The target is a DUF5615 domain-containing protein from Pyrodictiaceae.

Target sequence: MARCLWLDGSLLKACRVLRARLEPLGVRVVCRSGLPDRAIDYMASRAGCAVATTDQRIVRATMQACWAKIPQGYAERKSARDLATHILKQLRRQCSWGR

Starting nanobody (the binder), numbered sequentially rather than by an antibody scheme: QVQLQESGGGLVQAGGSLRLSCAASGRTSNIIIMGWYRQAPGKERELVATIFPDGGTDYADSVRGRFTIARDNAKNTVYLQMNSLNPEDTAVYYCNANPLDGSTGDFPQYWGQGTQVTVSS

Predicted starting complex, target first:
Amino acid sequence: MARCLWLDGSLLKACRVLRARLEPLGVRVVCRSGLPDRAIDYMASRAGCAVATTDQRIVRATMQACWAKIPQGYAERKSARDLATHILKQLRRQCSWGR
Amino acid sequence: QVQLQESGGGLVQAGGSLRLSCAASGRTSNIIIMGWYRQAPGKERELVATIFPDGGTDYADSVRGRFTIARDNAKNTVYLQMNSLNPEDTAVYYCNANPLDGSTGDFPQYWGQGTQVTVSS
């Protein structure tokens, strides 16, 4: 079980909602931009974070951390609450969260 | 807390070389990712080079083959060797340090105050 979720910069609108839902469960939510993907992967892997991203070019098999892909259109169209729900759904599906 | 001090900037003619240094002090044991960014007037700050704990490096396409990032762990210092400089490399160069610090939600990052590099034609 991942103890931490790292949000890619394109997903930051869901930050407050995800913190409200996850921090009471002891799950850290990182809402930070400005690092390249390889650096995020390195830090997330060491910290026990899964990464949520809208970047469809990510090749998951080459990453040390588990990267869950979120459709770009969801980030643009959805409310913060709906986006947060979708991110958690994809973390469960792509990174086995909640098992 | 981490403090970063850049040095080595200055004025250089096109085709020349400069070596930037970034000395880290304070609580440096948790720093795992260090790098250099630059910001030219009227532009956004951009990544130049990154160095990882295993010695791996990564570079922006615009500097690949001309710039080299290196680390001296004994001195807690990171260097940027800049060769074949051209006027488009003119910018303020910033050192960046990224520790794994479990005390904050967003992992802190630290920046130096910057050093000016000016490349004249």
């Amino acid at each position: 079980m991942a103890r931490c979720l790292w949000l890619d910069g394109s997903l930051l609108k869901a930050c407050r909602v995800l913190r409200a839902r996850l921090e009471p469960l002891g799950v850290r939510v990182v809402c930070r931009s400005g690092l390249p993907d390889r650096a995020i992967d390195y830090m997330a892997s060491r910290a026990g974070c899964a990464v949520a991203t809208t970047d469809q070019r990510i090749v998951r098999a080459t990453m040390q951390a588990c990267w869950a892909k979120i459709p770009q259109g969801y980030a643009e169209r959805k409310s913060a609450r709906d986006l947060a729900t979708h991110i958690l759904k994809q973390l469960r599906r792509q990174c086995s969260w909640g098992r | 807390q981490v403090q970063l001090q850049e040095s080595g900037g200055g004025l250089v003619q096109a085709g020349g070389s400069l070596r930037l240094s970034c000395a880290a002090s304070g609580r440096t044991s948790n720093i795992i990712i260090m790098g250099w960014y630059r910001q030219a007037p009227g532009k956004e700050r951009e990544l130049v080079a990154t160095i990882f704990p295993d010695g791996g490096t990564d570079y922006a396409d615009s500097v690949r083959g001309r710039f080299t990032i290196a680390r001296d762990n004994a001195k807690n210092t990171v260097y940027l060797q800049m060769n074949s400089l051209n006027p488009e490399d003119t910018a303020v160069y910033y050192c960046n340090a990224n520790p794994l610090d479990g005390s904050t939600g967003d992992f802190p990052q630290y920046w130096g105050q910057g050093t000016q590099v000016t490349v004249s034609s």

Every structure and binding effect described here is predicted by computation, not measured.

Q: How does a candidate with I to L at position 32, G to R at 102 and D to E at 106 bind compared with the starting design, our first template?

A: It is predicted to bind more weakly. In the binder's CDR3, D106 forms a salt bridge with the target's R19 and a hydrogen bond to its C31 backbone; the longer E106 makes neither. R102 finds no steady partner, and in CDR1, L32 keeps the target's Y42 but loses M43.

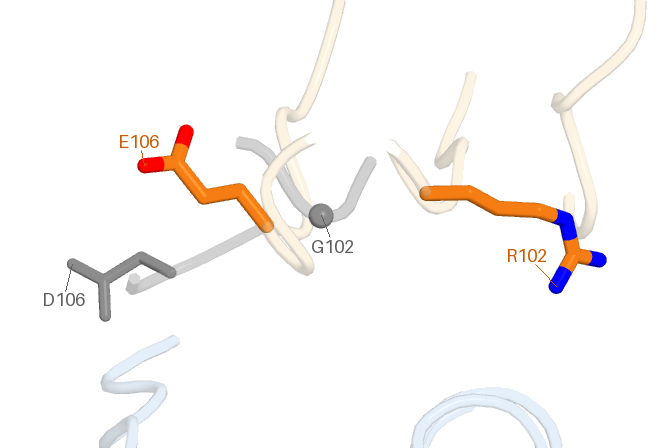
D to E at 106 and G to R at 102, old binder overlaid on the new pose, with old side chains gray, new ones orange and target residues blue (none is near enough to draw here). Throughout, dashed lines are the polar contacts of just the one model drawn; the discussion ignores those that don't recur across predictions.

Q: I can only afford improvements. Does D to E at position 106 with Q to E at 109 qualify?

A: It doesn't; predicted binding goes down. E109, in CDR3, turns a hydrogen bond with the target's R32 into a salt bridge, but E106 again loses the aspartate's contacts. The shorter acid may fit this pose better.

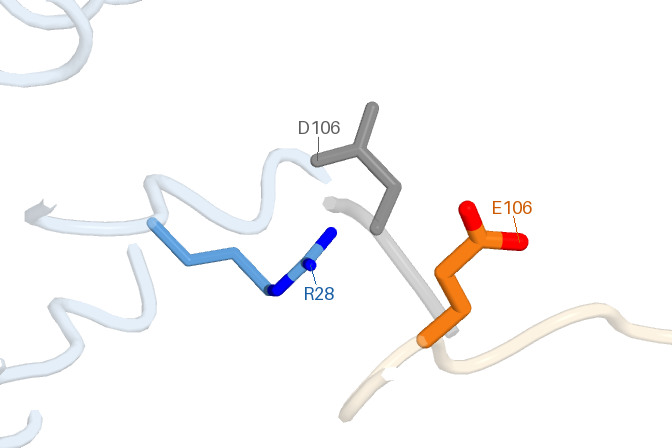
D to E at 106 near target R28, old binder overlaid on the new pose.

Q: True or false: I to L at positions 32 and 33, with G to P at 102, would boost affinity?

A: False; predicted affinity falls sharply. Both CDR1 isoleucines rest against Y42 and M43 on the target's helix. Leucine branches differently and proline stiffens CDR3, but with no reliable pose the cause is unclear.

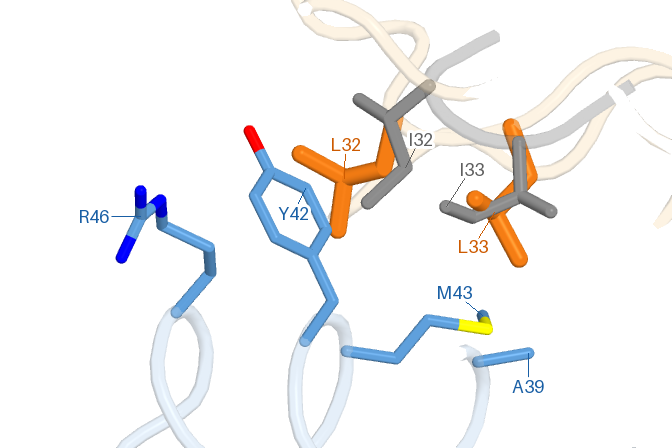
I to L at 32 and 33, with target A39, Y42, M43 and R46.

Q: Is a candidate with P to T at position 53, L to K at 100 and G to V at 102 a poorer binder than the template?

A: Yes, far poorer in the prediction, and its placement is uncertain. The template's P53 (CDR2) touches the target's Y42, and L100 (CDR3) touches M43 and R46. A lysine near that arginine could be repelled, though no change is tested alone.

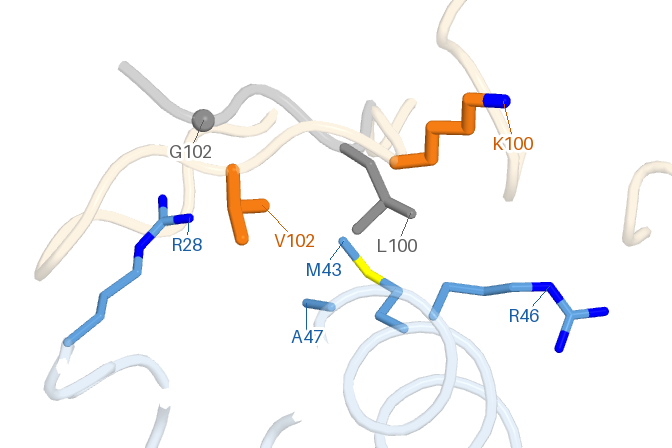
G to V at 102 and L to K at 100, overlaid on the earlier pose, with target R28, M43, R46 and A47.

Q: Should I expect I to L at position 32, P to G at 53 and D to N at 54 to boost binding?

A: Yes, a boost is predicted, and this becomes the template. L32 shifts from the target's Y42 and M43 to M43 and R46. In CDR2, G53 largely lets go of Y42, while N54 settles against it, where D54 had no steady contact. A more flexible loop may allow this rearrangement, but the credit belongs to the set.

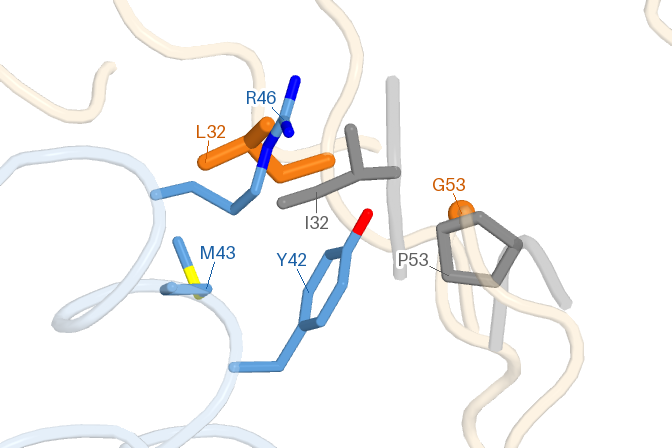
I to L at 32 and P to G at 53, with target Y42, M43 and R46.

Q: How does a candidate with L to N at position 32, D to N at 58 and T to N at 104 compare?

A: It is predicted to bind much more weakly, and no dependable pose emerges. The template's L32 covers the target's M43, D58 (CDR2) meets P36, and T104 (CDR3) grazes R28. Losing a nonpolar side chain beside methionine is one plausible cost.

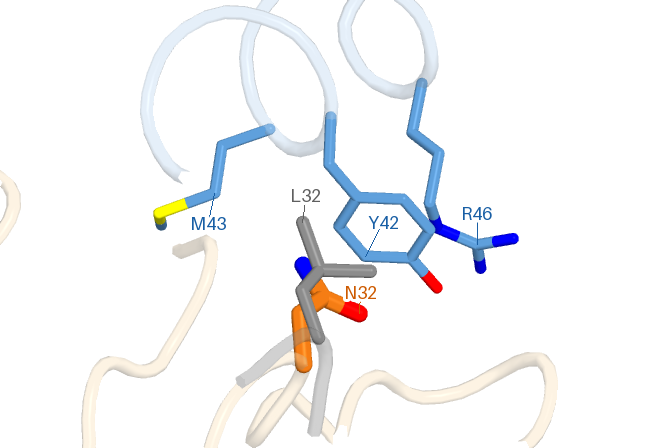
L to N at 32, with target Y42, M43 and R46.

Q: If I keep only improvements, does P to T at position 99 with G to V at 105 qualify?

A: It qualifies; predicted binding goes up, and both CDR3 changes enter the template. G105 offers a backbone hydrogen bond to the target's R28, whereas V105 lies against the strand residues C4 and R28. That added nonpolar surface probably helps. Position 99 has no steady contact either way, but could influence loop shape.

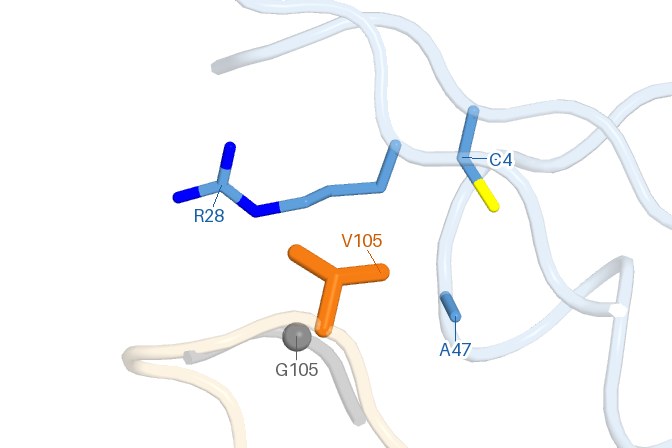
G to V at 105, with target C4, R28 and A47.

Q: True or false: I to L at position 33, T to G at 99 and V to G at 105 would raise affinity?

A: False; computed affinity goes down. G105 loses the target's C4 and only brushes R28, consistent with a side chain being useful here. L33 also trades the target's Y42 for A39, and G99 scarcely reaches M43.

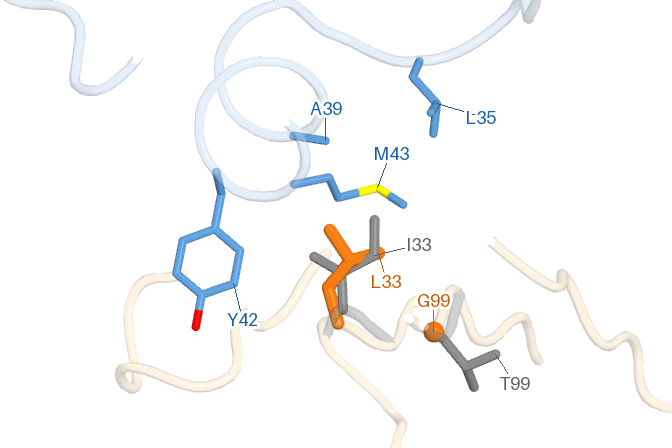
I to L at 33 and T to G at 99, with target L35, A39, Y42 and M43.

Q: Does S to M at position 103 with V to L at 105 make a poorer binder?

A: No, a roughly equivalent one is predicted, so the template stays. L105 swaps the target's C4 for R3 and keeps R28, adding a backbone hydrogen bond to it. Position 103, also in CDR3, has no steady partner before or after.

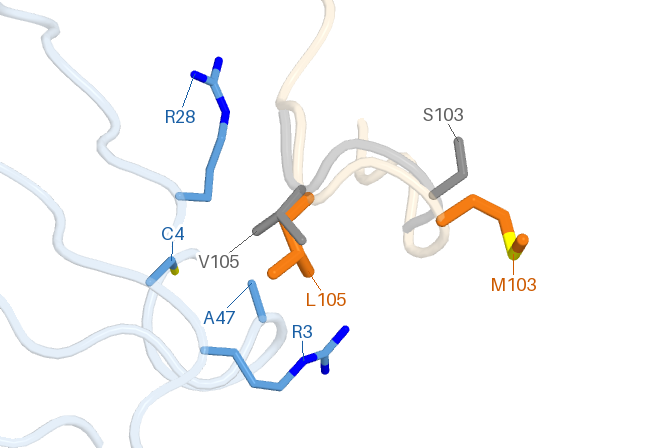
V to L at 105 and S to M at 103, with target R3, C4, R28 and A47.

Q: Should I expect a boost from F to L at position 52, D to T at 58 and F to W at 107?

A: No, expect a steep decline. F107, in CDR3, nestles among the target's W6, V30, M43, A47 and C49. W107 trades W6 for C4, which binder V105 loses, so the larger ring may crowd the site. In CDR2, L52 loses the target's R38, while T58 retains P36.

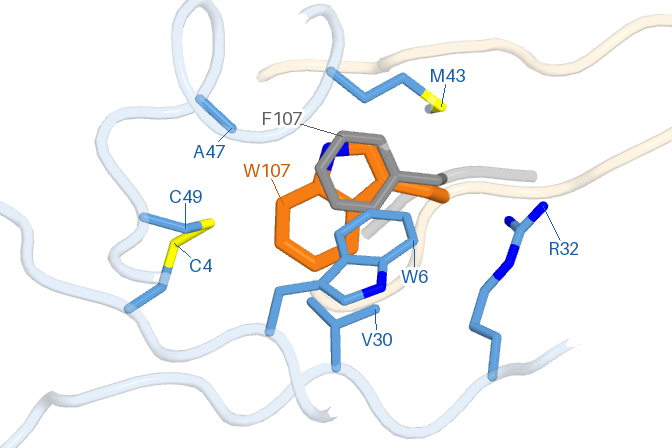
F to W at 107, with target C4, W6, V30, R32, M43, A47 and C49.

Q: How does a candidate with L to F at position 100 and Q to E at 109 bind?

A: It is predicted to bind about as well as the template, which is retained. F100 touches the target's A47 just as leucine does. E109 adds a salt bridge to the target's R32 without evident benefit, perhaps because water competes for both charges.

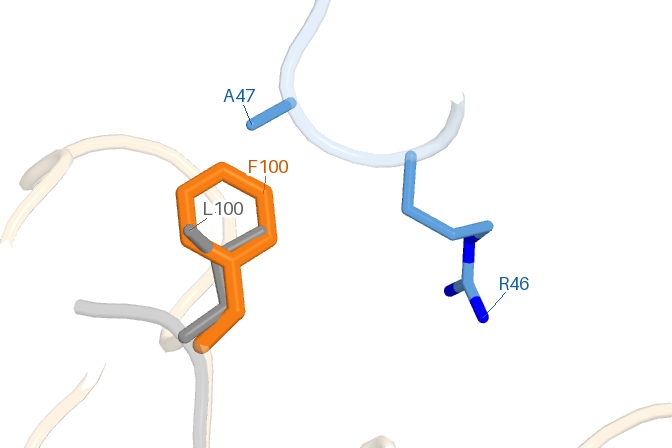
L to F at 100, with target R46 and A47.

Q: On a budget for gains only, does L to D at position 32, N to Y at 54 and V to T at 105 qualify?

A: It doesn't; predicted binding drops steeply. D32 gains a salt bridge to the target's R46, and Y54 hydrogen bonds to R38 and Y42. However, D32 leaves M43, and the more polar T105 loses valine's close fit against C4 and R28. The new bonds apparently do not repay the lost nonpolar contact.

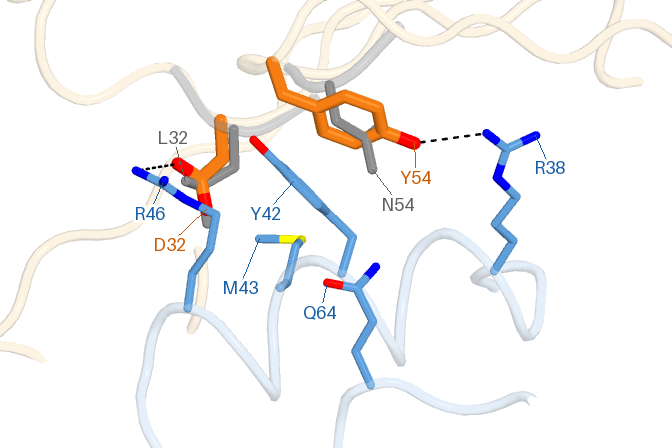
L to D at 32 and N to Y at 54, with target R38, Y42, M43 and R46.

Q: True or false: L to S at position 32, D to T at 58 and N to R at 98 would strengthen binding?

A: False; modelled affinity falls a long way. N98, in CDR3, hydrogen bonds to the target's R32, whereas R98 puts a like charge beside it, probably causing repulsion. The small S32 only skims the helix, and T58 still meets the target's P36.

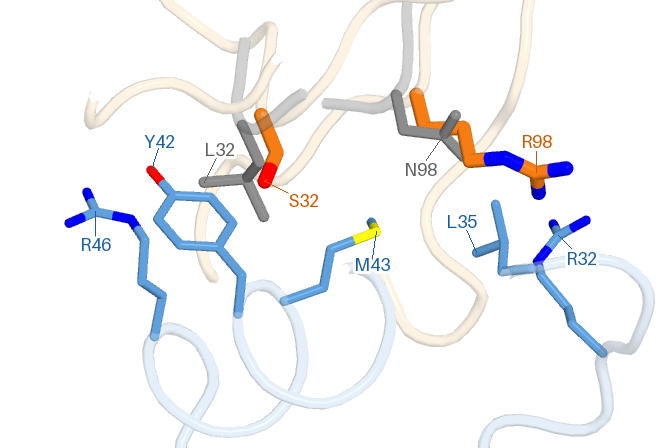
N to R at 98 and L to S at 32, with target R32, L35, Y42, M43 and R46.

Q: Is a candidate with L to E at position 32 and D to F at 58 a poorer binder?

A: Yes, it is predicted to be poorer. E32 hydrogen bonds to the target's Y42 and pairs with R46 but, like aspartate, gives up M43. F58 keeps the contact with P36. Either change could be responsible.

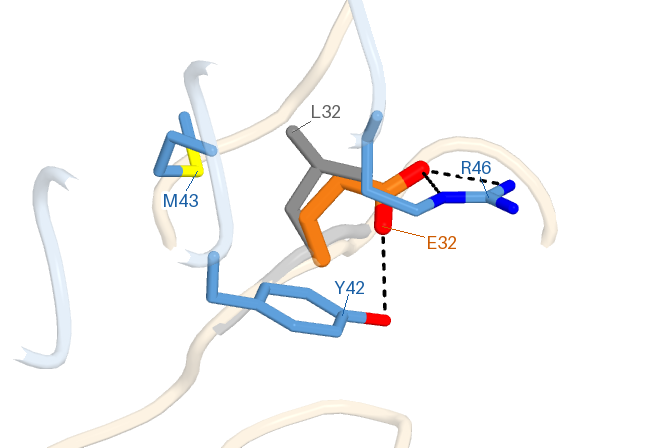
L to E at 32, with target Y42, M43 and R46.

Q: Should I expect F to Q at position 52, N to E at 98 and F to Y at 107 to improve binding?

A: No, expect a decline. E98 forms a salt bridge with the target's R32, and Q52 and Y107 hydrogen bond to the helix backbone. Yet Q52 loses the target's A39, and Y107 loses A47, C49 and the backbone bond to R32. These nonpolar patches seem ill suited to polar groups.

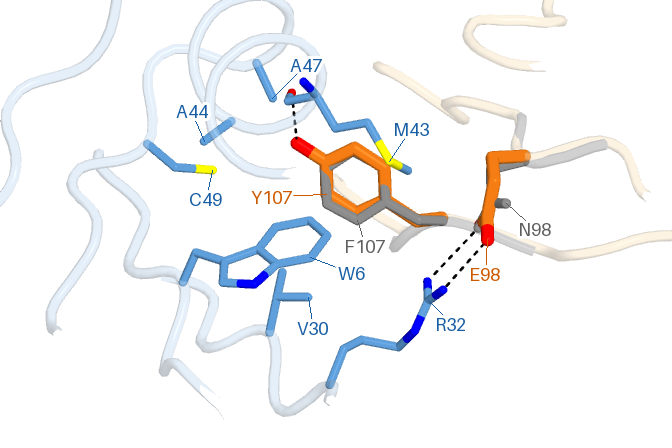
F to Y at 107 and N to E at 98, with target W6, V30, R32, M43, A47 and C49.

Q: How does a candidate with D to R at position 58 and N to V at 98 compare?

A: Its predicted binding is much weaker. Valine cannot make N98's hydrogen bond to the target's R32 and hardly reaches M43; binder F107 also loses its backbone bond to R32. R58 still touches P36, but brings positive charge to an arginine-rich surface, which may add to the loss.

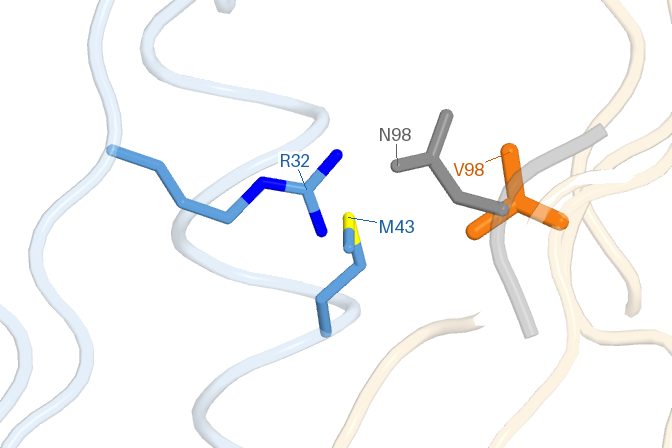
N to V at 98, with target R32 and M43.

Q: If only gains count, does F to L at position 52, G to P at 53 and N to G at 54 qualify?

A: It doesn't; predicted binding is about flat, and the template stands. L52 keeps phenylalanine's contacts with the target's R38, A39 and Y42. P53 takes over Y42 as G54 releases it, and binder D58 gains a salt bridge to R38. CDR2 appears able to cover this patch in different ways.

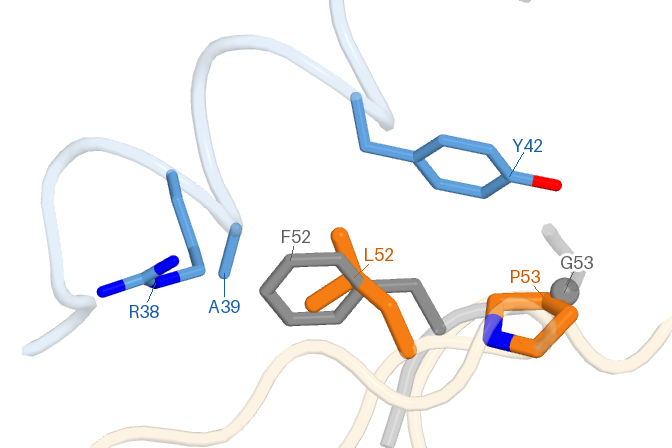
F to L at 52 and G to P at 53, with target R38, A39 and Y42.

The best design overall carries I to L at position 32, P to G at 53, D to N at 54, P to T at 99 and G to V at 105. It is predicted to bind far better than the start, with a confidently modelled interface.

Final sequence: QVQLQESGGGLVQAGGSLRLSCAASGRTSNILIMGWYRQAPGKERELVATIFGNGGTDYADSVRGRFTIARDNAKNTVYLQMNSLNPEDTAVYYCNANTLDGSTVDFPQYWGQGTQVTVSS

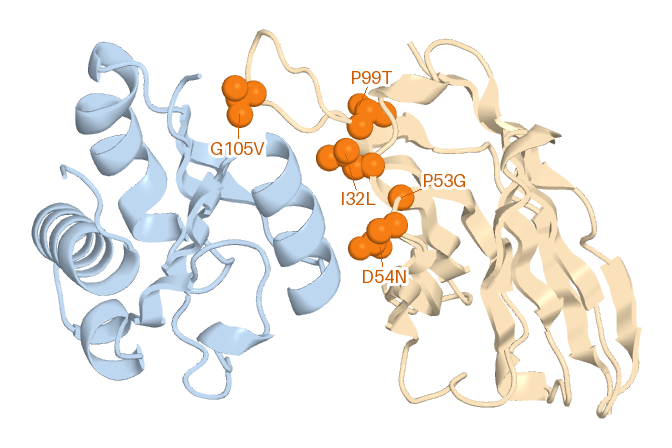
The final complex, with the target pale blue, the binder pale orange and the changed side chains as orange spheres.

The predictions favor nonpolar cover for the target's helix and neighboring strands. On the helix, that means binder L32 and I33 against M43, F or a suitably supported L at 52, and N54 or P53 against Y42. On the strands, they favor F107 in the patch around W6, V30 and C49, and V or L at 105 against R28. Binder N98 supplies a neutral hydrogen bond to the target's R32, and D58 is worth keeping beside P36, since every candidate replacing it fares worse.

Because changes come in groups, the cautions are inferences. The predictions argue against polar residues at binder positions 32 and 52, G or T at 105, W or Y at 107, E at 106, and positive charge near the target's arginines. Those arginines invite salt bridges, but no candidate whose new side chain forms one is predicted to beat its template.